The surface this binder covers on the flagellar protein FlgN, from Gammaproteobacteria, is formed mainly by two helices and the loop between them. It is a strip of hydrophobic side chains bordered by polar and charged ones, and the 92-residue minibinder meets it with its third and fourth helices and their connecting loop.

The target sequence is: MANLPLITVVADVVGNLINGHYRHQQQMTQLENEYRLEKARIEQDTTLSCKKIDALLSYALKDLEVKVEHHRQHFSLLVNSLNLQLEESRVLQQHINDLMKVAINPQEVPEIHIMVLKILDTMLEAQRQNSTQRHNLLVQHLQNSMLIDSNLGGFLPKL

The starting binder is: MPSPDDPDERDEELLRAFASMSRKERKKAAKRLYRRLYRGNNGDPTSTRALKIVAIILDAIERIPPQFDPDQLDQLFDDILKLILFVESRDD

Backbone model:
Amino acid sequence: MANLPLITVVADVVGNLINGHYRHQQQMTQLENEYRLEKARIEQDTTLSCKKIDALLSYALKDLEVKVEHHRQHFSLLVNSLNLQLEESRVLQQHINDLMKVAINPQEVPEIHIMVLKILDTMLEAQRQNSTQRHNLLVQHLQNSMLIDSNLGGFLPKL
Amino acid sequence: MPSPDDPDERDEELLRAFASMSRKERKKAAKRLYRRLYRGNNGDPTSTRALKIVAIILDAIERIPPQFDPDQLDQLFDDILKLILFVESRDD
């Protein structure tokens, strides 16, 4: 008789404990599923960011390779142009020196002295212009080198 | 006075004709005149030195940069012709 009400109370307590356990398992399963989804999303975002960085690096390296080759070709042309002008300037200087020997010869007739001095004035001006042109080629090379460096600024400061 | 054989008038006419040529034509004409006078040179020391100066100048104009002042380059060609005419005047 007293045993029947007690059995009902025990069954209700056991039932509540079992239902509480299942709700806890459902919460743990939801937390585990949320963790897995968040981890997968972070891994995907990390992979996409690495792919973006790899693409930017590959572009920057390829762009740098093109600029280095362009600079090397331009520098080679500059060196060849300077060497040619130095040889022409050296030959012209030999002619200036030979005419100077005529100009200072005390046995030379006045007509030749006057003509040689006029010609020397022209040749000295030509020699001065050769030096100016060499300087201008060097300045142009330095200016071109500075323009090549500007394109990497947008990429490098972000890293 | 009214003589077409006046050496100064002939020289001016030659200078005018030479100035009407292109620079390439003037180079060729000056080299031909130089070679003619060199072959005809009788050993006069002044003419021999003047011909050496012409040879130096003719090689030097090949070394002048192409952007050199056109007026100064034209004057150099006139000076070459004047020096050639000086040598020619001494052959008389």

All structures and outcomes here are computed, not measured. Each round mutates the baseline, the best design so far, and is compared with it. Residues mentioned below belong to the binder up to number 86 and to the target beyond it.

The first round changes alanine 50 to asparagine, isoleucine 53 to leucine, arginine 63 to methionine and phenylalanine 86 to arginine. On the third helix, Ala50 grazes the target's Ile112, Ile53 rests on Leu99, Val102 and Val116, and Arg63 lies against Val91 and forms a salt bridge with Glu88. On the fourth, Phe86 covers Glu111 and Ile112. Predicted binding seems far weaker than for the baseline, and no reliable complex emerges. Polar groups beside Ile112 may be costly.

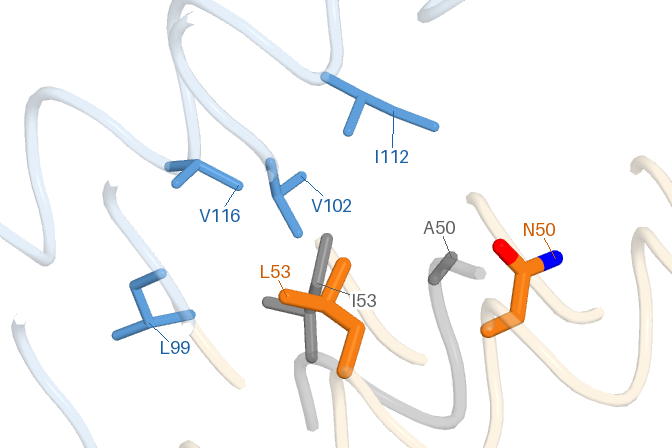
Isoleucine 53 to leucine and alanine 50 to asparagine near Leu99, Val102, Ile112 and Val116, with old side chains gray, new ones orange and target residues blue. Here and below, any dashes link polar atoms that lie close in one sampled model; some don't hold up in repeat predictions, and the text doesn't count them.

Round two changes phenylalanine 68 to tyrosine, aspartate 69 to valine and leucine 83 to tyrosine. In the loop, Phe68 lies across Thr122, Glu125, Ala126 and Gln129, and Asp69 brushes Gln129; Leu83, on the fourth helix, meets Met115. The predicted effect is strongly detrimental. With the binder's placement uncertain, contacts cannot explain why.

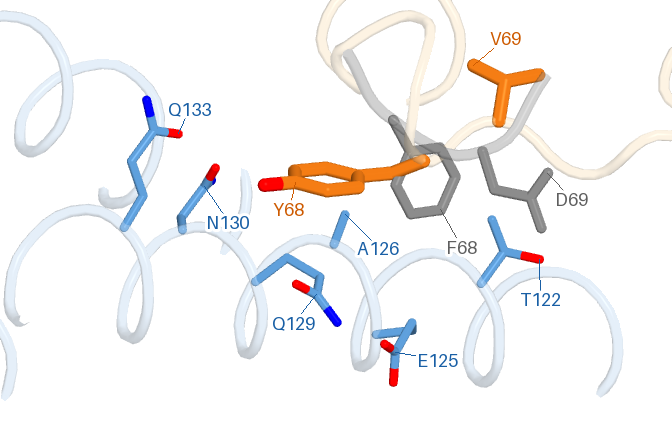
Phenylalanine 68 to tyrosine and aspartate 69 to valine near Thr122, Glu125, Ala126 and Gln129.

Round three takes arginine 49 to alanine, proline 65 to glutamate and leucine 76 to threonine. Arg49 forms a salt bridge with Glu108 in the target's loop, Pro65 touches Asn130, and Leu76 covers Ile119 and Thr122. These mutations are predicted to leave the binder holding far less tightly, with no dependable orientation. Giving up both a charge pair and hydrophobic cover is a plausible cause.

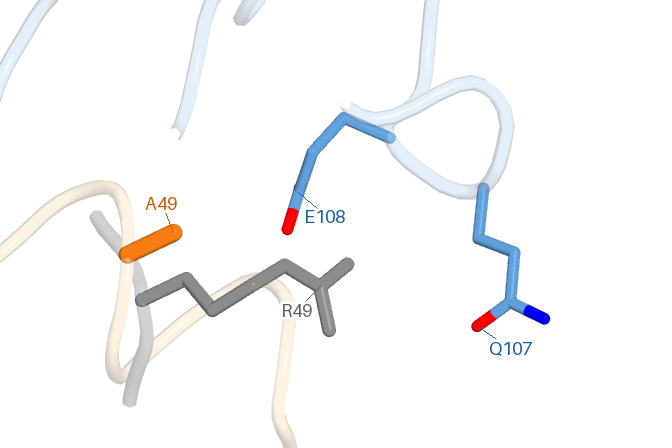
Arginine 49 to alanine beside Gln107 and Glu108.

Round four changes alanine 60 to histidine, glutamine 75 to methionine, lysine 82 to leucine and phenylalanine 86 to histidine. Ala60 sits against His95 and Met123, Gln75 and the positively charged Lys82 are near the target's Lys118, and Phe86 covers Glu111 and Ile112. The binder ends up binding much worse in the prediction, without a settled position. A ring at 60 may be too bulky.

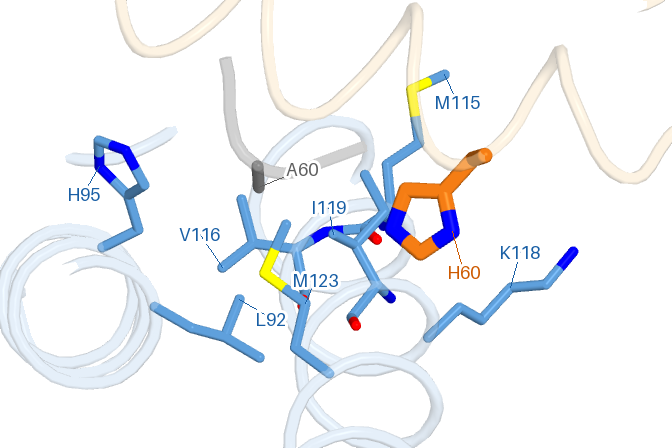
Alanine 60 to histidine near His95 and Met123, overlaid on the earlier design's pose.

Round five changes alanine 50 to serine, isoleucine 64 to leucine and phenylalanine 68 to leucine. Ala50 skims Ile112, Ile64 touches Ala126, and Phe68 spans the stretch from Thr122 to Gln129. The set is predicted to be highly detrimental and yields no trustworthy complex. Although the mutations look mild, the loop may need an aromatic ring's breadth.

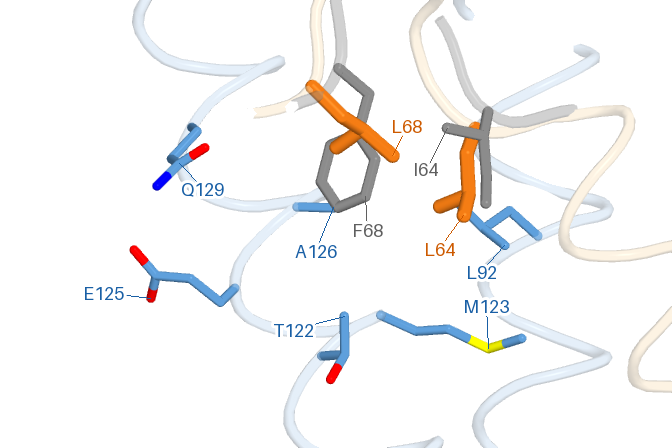
Phenylalanine 68 to leucine and isoleucine 64 to leucine near Thr122, Glu125, Ala126 and Gln129.

Round six takes arginine 49 to leucine, alanine 60 to glycine, lysine 82 to glutamate and leucine 83 to alanine. The old residues lie by Glu108, by His95 and Met123, by Lys118 and by Met115, respectively. Computed binding falls far below the baseline, and the docking is unresolved. Glutamate should suit Lys118, but any benefit may be outweighed by the lost Glu108 salt bridge and the smaller side chains.

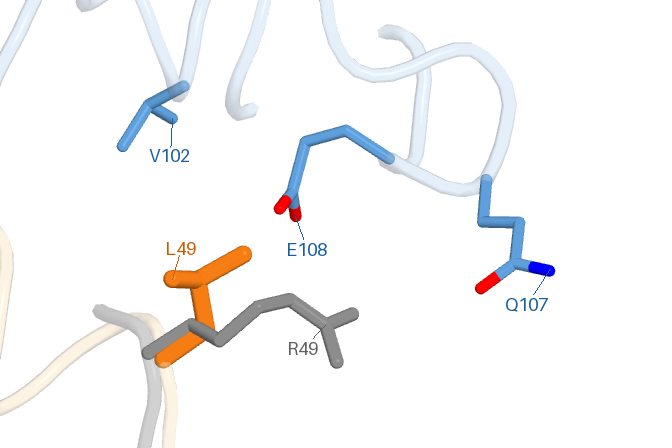
Arginine 49 to leucine near Val102, Gln107 and Glu108, overlaid on the earlier design's pose.

Round seven changes isoleucine 56 to methionine, aspartate 59 to serine, proline 65 to alanine and aspartate 79 to serine. Ile56 rests on His95 and Leu99, Asp59 hydrogen-bonds to His95, Pro65 meets Asn130, and Asp79 pairs with Lys118 while touching Ile119. The modelled effect is very unfavorable, leaving no credible arrangement. Disturbing two partners of His95 at once may contribute.

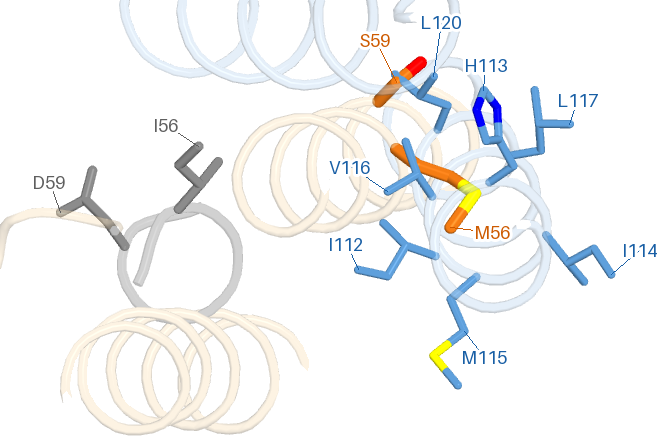
Isoleucine 56 to methionine and aspartate 59 to serine, overlaid on the earlier design's pose, with Ile112, Met115 and Val116 drawn.

Round eight changes isoleucine 53 to threonine, isoleucine 57 to proline, aspartate 69 to proline and aspartate 79 to glutamate. Ile53 contacts Leu99, Val102 and Val116, Ile57 contacts Ile119 and Met123, Asp69 brushes Gln129, and Asp79 pairs with Lys118. The variant is expected to bind less tightly. Thr53 only skims its hydrophobic neighbors, Pro57 trades Met123 for Leu99, Pro69 settles on Gln129, and Glu79 touches Lys118 without a salt bridge. Looser hydrophobic packing probably outweighs the new contacts.

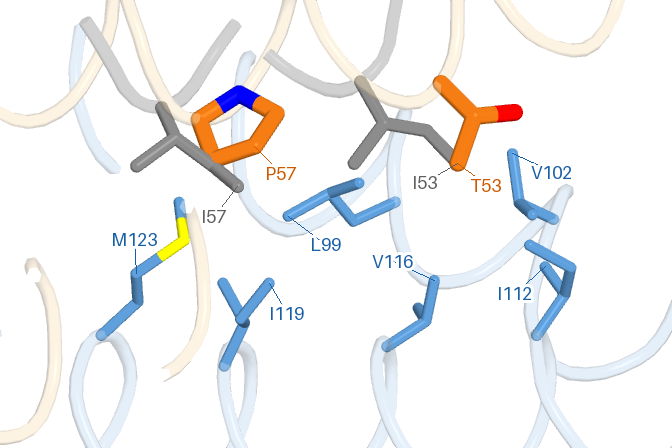
Isoleucine 53 to threonine and isoleucine 57 to proline near Leu99, Val116, Ile119 and Met123.

Round nine takes aspartate 59 to asparagine, aspartate 69 to histidine and glutamine 72 to histidine. Asp59 hydrogen-bonds to His95, Asp69 just reaches Gln129, and Gln72 lightly touches Thr122 and Glu125. The binder ends up with much worse predicted binding and an ill-defined position. His95 may prefer a charged partner at 59, though that mutation is not isolated.

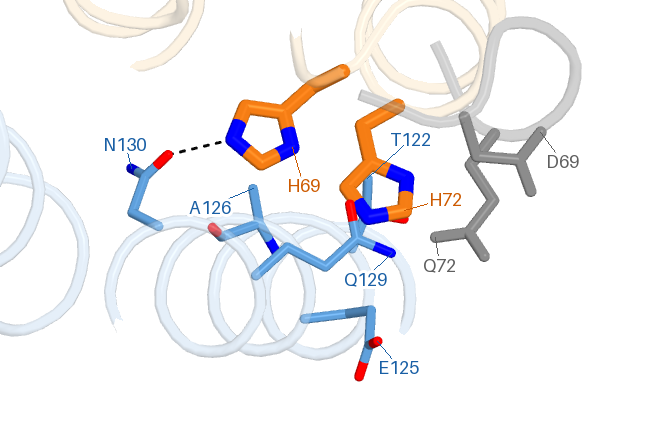
Glutamine 72 to histidine and aspartate 69 to histidine near Thr122, Glu125 and Gln129.

Round ten changes glycine 40 to alanine, isoleucine 53 to valine, alanine 60 to serine and glutamine 75 to lysine. Gly40, on the second helix, has no lasting target contact; Ile53 meets Leu99, Val102 and Val116; Ala60 meets His95 and Met123; and Gln75 grazes Lys118. The combination is predicted to be beneficial and becomes the baseline. Val53 keeps the same partners, Ser60 hydrogen-bonds to His95, Lys75 grazes Thr122, and Ala40 stays clear. The binder also shifts: Ile64 leaves Ala126 for Glu88, Val91 and Leu92, while Arg63 loses its salt bridge and Phe68 leaves Thr122. The new hydrogen bond and seating may explain the gain, but no single mutation can be credited.

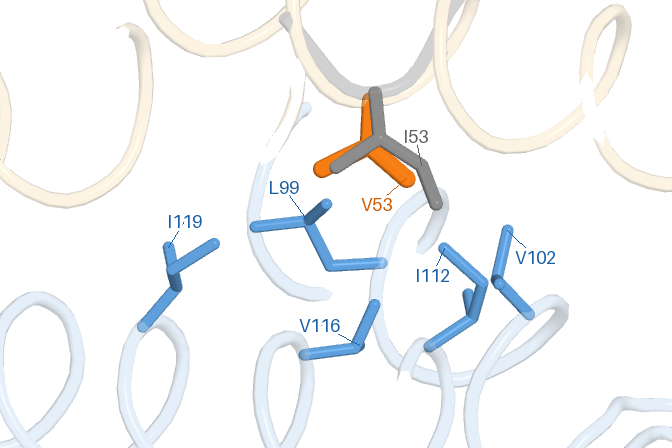
Isoleucine 53 to valine among Leu99, Val102, Ile112, Val116 and Ile119.

Round eleven changes alanine 50 to phenylalanine, arginine 63 to leucine and leucine 76 to asparagine. Ala50 is just within reach of Ile112, Arg63 lies on Val91, and Leu76 lies on Thr122. Predicted binding seems far weaker than for the baseline, with no convincing complex. Crowding at 50 and lost hydrophobicity at 76 are possible causes.

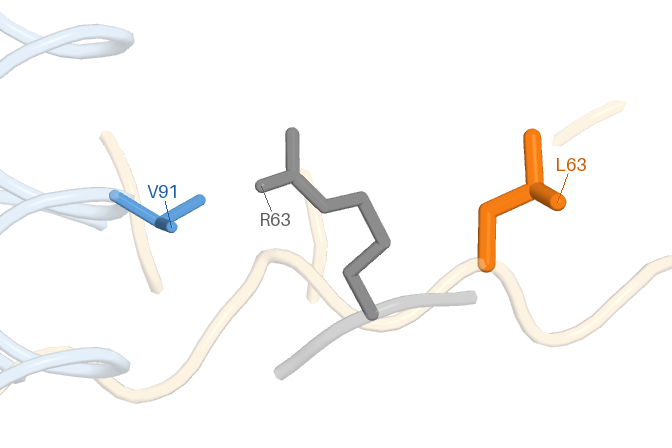
Arginine 63 to leucine beside Val91, overlaid on the earlier design's pose.

Round twelve takes proline 66 to asparagine, phenylalanine 68 to tyrosine and aspartate 79 to proline. Pro66 brushes Glu88 and Asn130, Phe68 now sits among Leu92, Met123 and Ala126, and Asp79 touches Ile119 without its former salt bridge. The predicted effect is favorable, and all three mutations join the baseline. Asn66 grazes Glu88, Tyr68 keeps the ring's partners, and Pro79 covers Met115 and Ile119. Lys82 also gains Met115 and Leu83 gains Ile112, although Val53 loses Val102 and Phe86 loses Met115. Replacing an unpaired charge beside hydrophobic residues plausibly helps. Tyr68 also appears in round two's losing set, so its effect may depend on context.

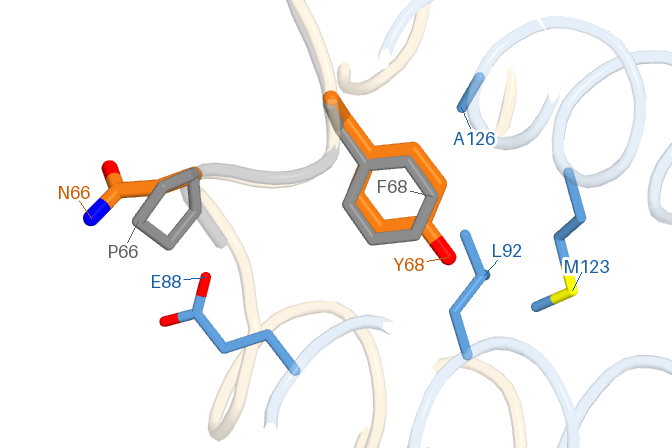
Phenylalanine 68 to tyrosine and proline 66 to asparagine near Glu88, Leu92, Met123 and Ala126.

Round thirteen changes alanine 50 to leucine, arginine 63 to tyrosine, tyrosine 68 to serine and proline 79 to glutamine. Ala50 now rests on Ile112, Arg63 on Val91, Tyr68 on Leu92, Met123 and Ala126, and Pro79 on Met115 and Ile119. The model has the binder holding far less tightly. Leu50 keeps Ile112, Tyr63 adds Glu88, and Gln79 hydrogen-bonds to Thr122 but leaves Met115. Ser68 scarcely reaches the target, and the binder moves, pulling Val53 off Leu99 and Val116. The added polar contact apparently cannot repay the lost hydrophobic burial.

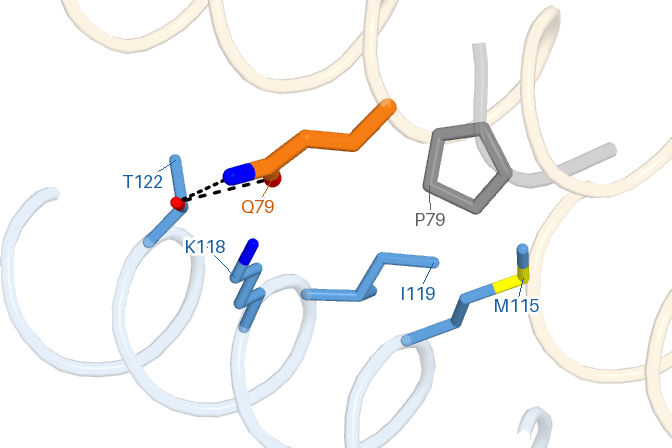
Proline 79 to glutamine near Met115, Lys118, Ile119 and Thr122.

Round fourteen changes isoleucine 57 to glutamine, glutamine 67 to glutamate, lysine 75 to leucine and leucine 83 to glutamine. Ile57 covers Ile119, Gln67 hydrogen-bonds to Glu88 and Asn130, Lys75 grazes Thr122, and Leu83 covers Ile112 and Met115. The binder ends up much worse in computed binding and cannot be placed reliably. Glu67 would probably repel Glu88, and the new glutamines would face hydrophobic surface.

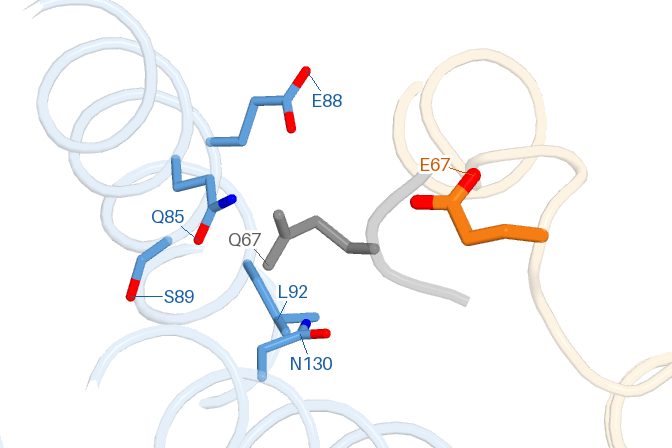
Glutamine 67 to glutamate near Glu88, Leu92 and Asn130, overlaid on the earlier design's pose.

Round fifteen takes arginine 63 to glutamine, isoleucine 64 to tyrosine, leucine 76 to isoleucine and phenylalanine 86 to tryptophan. Arg63 touches Val91; Ile64 touches Glu88, Val91 and Leu92; Leu76 touches Ile119 and Thr122; and Phe86 touches Val109, Glu111 and Ile112. These mutations are predicted to be strongly detrimental. Trp86 keeps its partners, but Gln63 disengages, Tyr64 loses Leu92 and Ile76 loses Ile119. Shape therefore seems to matter alongside hydrophobicity.

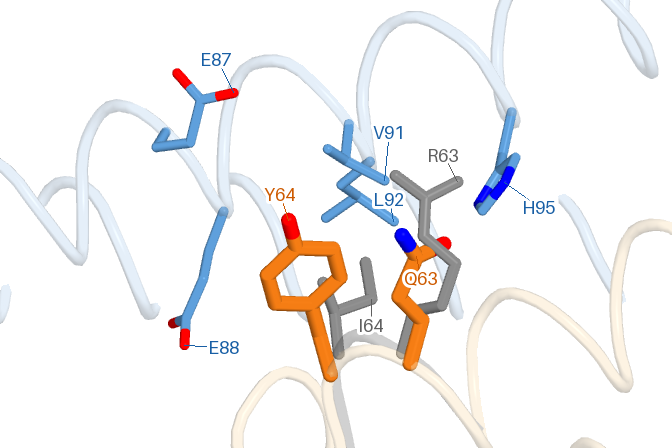
Isoleucine 64 to tyrosine and arginine 63 to glutamine near Glu88, Val91 and Leu92.

Round sixteen changes arginine 63 to glutamine, asparagine 66 to glutamate and tyrosine 68 to tryptophan. Arg63 meets Val91, Asn66 brushes Glu88, and Tyr68 sits among Leu92, Met123 and Ala126. Predicted binding seems weaker than for the baseline. Gln63 and Trp68 retain those partners, but Glu66 makes no steady contact and Gln67 loses its hydrogen bond to Glu88. A negative charge near Glu88 may unsettle the loop.

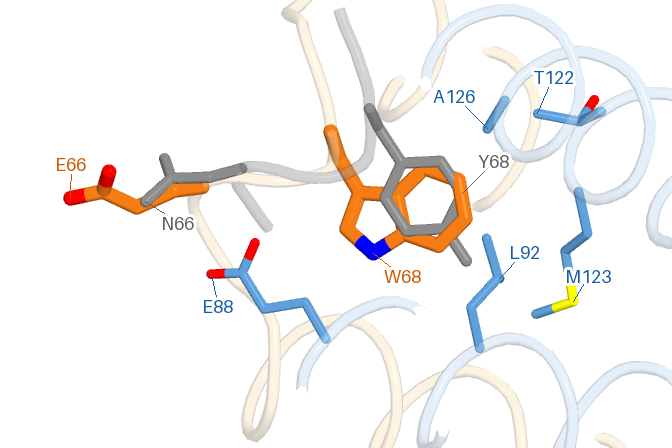
Tyrosine 68 to tryptophan and asparagine 66 to glutamate near Glu88, Leu92, Met123 and Ala126.

Round seventeen changes isoleucine 64 to threonine, leucine 76 to lysine and phenylalanine 86 to glutamine. Ile64 lies on Glu88, Val91 and Leu92, Leu76 on Ile119 and Thr122, and Phe86 on Val109, Glu111 and Ile112. The computed effect is severely detrimental, and no clear binding mode remains. Each mutation makes a hydrophobic contact polar, the likeliest explanation.

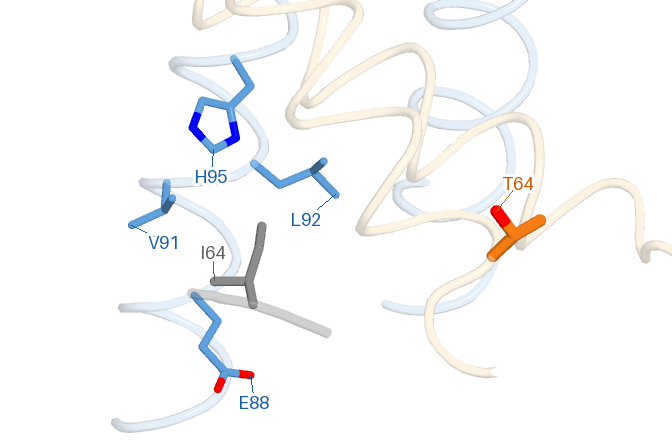
Isoleucine 64 to threonine near Glu88, Val91 and Leu92, overlaid on the earlier design's pose.

Round eighteen takes alanine 50 to valine, isoleucine 57 to valine, leucine 83 to phenylalanine and phenylalanine 86 to leucine. Ala50 contacts Ile112, Ile57 contacts Ile119, Leu83 contacts Ile112 and Met115, and Phe86 contacts Val109, Glu111 and Ile112. The variant is expected to bind far less tightly. Both valines keep their partners and Phe83 adds Glu111, but Leu86 loses its hold and the binder's Thr46 leaves Val109. Moving the ring along the helix seems to uncover the target's loop.

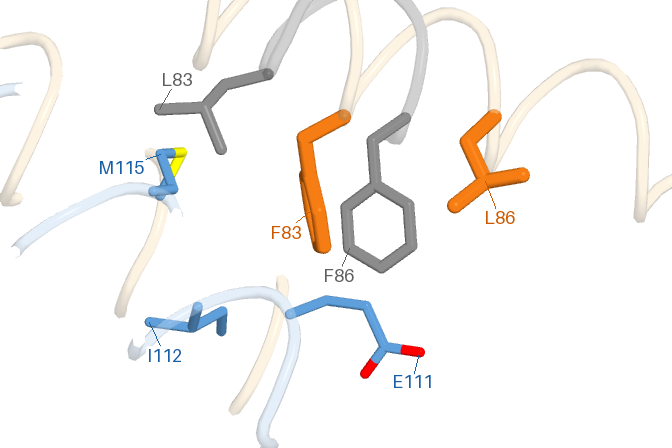
Leucine 83 to phenylalanine and phenylalanine 86 to leucine near Glu111, Ile112 and Met115, with the old binder overlaid on the new pose.

The best design overall is that of round twelve, which carries Ala40, Val53, Ser60, Asn66, Tyr68, Lys75 and Pro79. Its interface is modelled with confidence, and its predicted binding is far better than that of the starting binder.

Its sequence is: MPSPDDPDERDEELLRAFASMSRKERKKAAKRLYRRLYRANNGDPTSTRALKVVAIILDSIERIPNQYDPDQLDKLFDPILKLILFVESRDD

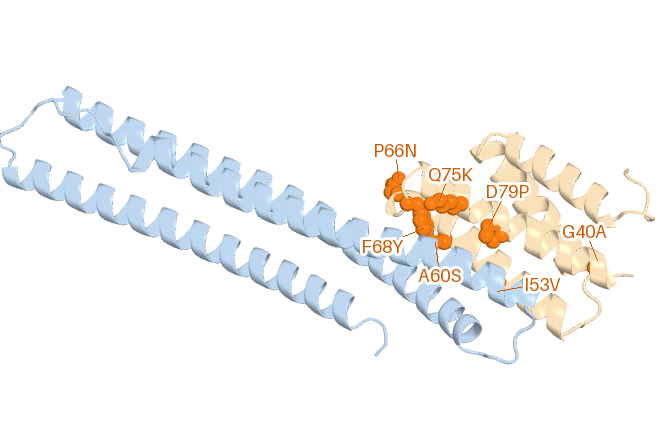
The whole final complex, with the target pale blue, the binder pale orange and side chains that differ from the start as orange spheres.

Because the mutations come in groups, preferences at single positions remain inferences. The predictions favor closely fitted hydrophobic cover along the target's strip: binder Val53, Ile56 and Ile57 over Leu99, Val116 and Ile119; Leu76, Pro79 and Leu83 over Ile119, Met115 and Ile112; and Ile64 over Val91 and Leu92. They favor a small residue at 50, an aromatic ring at 68 against Leu92, Met123 and Ala126, and another at 86 beside Val109 and Ile112. Around this core, they favor matched polar partners: Arg49 for the target's Glu108, Asp59 and Ser60 for His95, Gln67 for Glu88 and Asn130, and Gln72 for Gln129. They disfavor polar replacements for the hydrophobic anchors, added bulk at 50, loss of either ring, and negative charge near Glu88.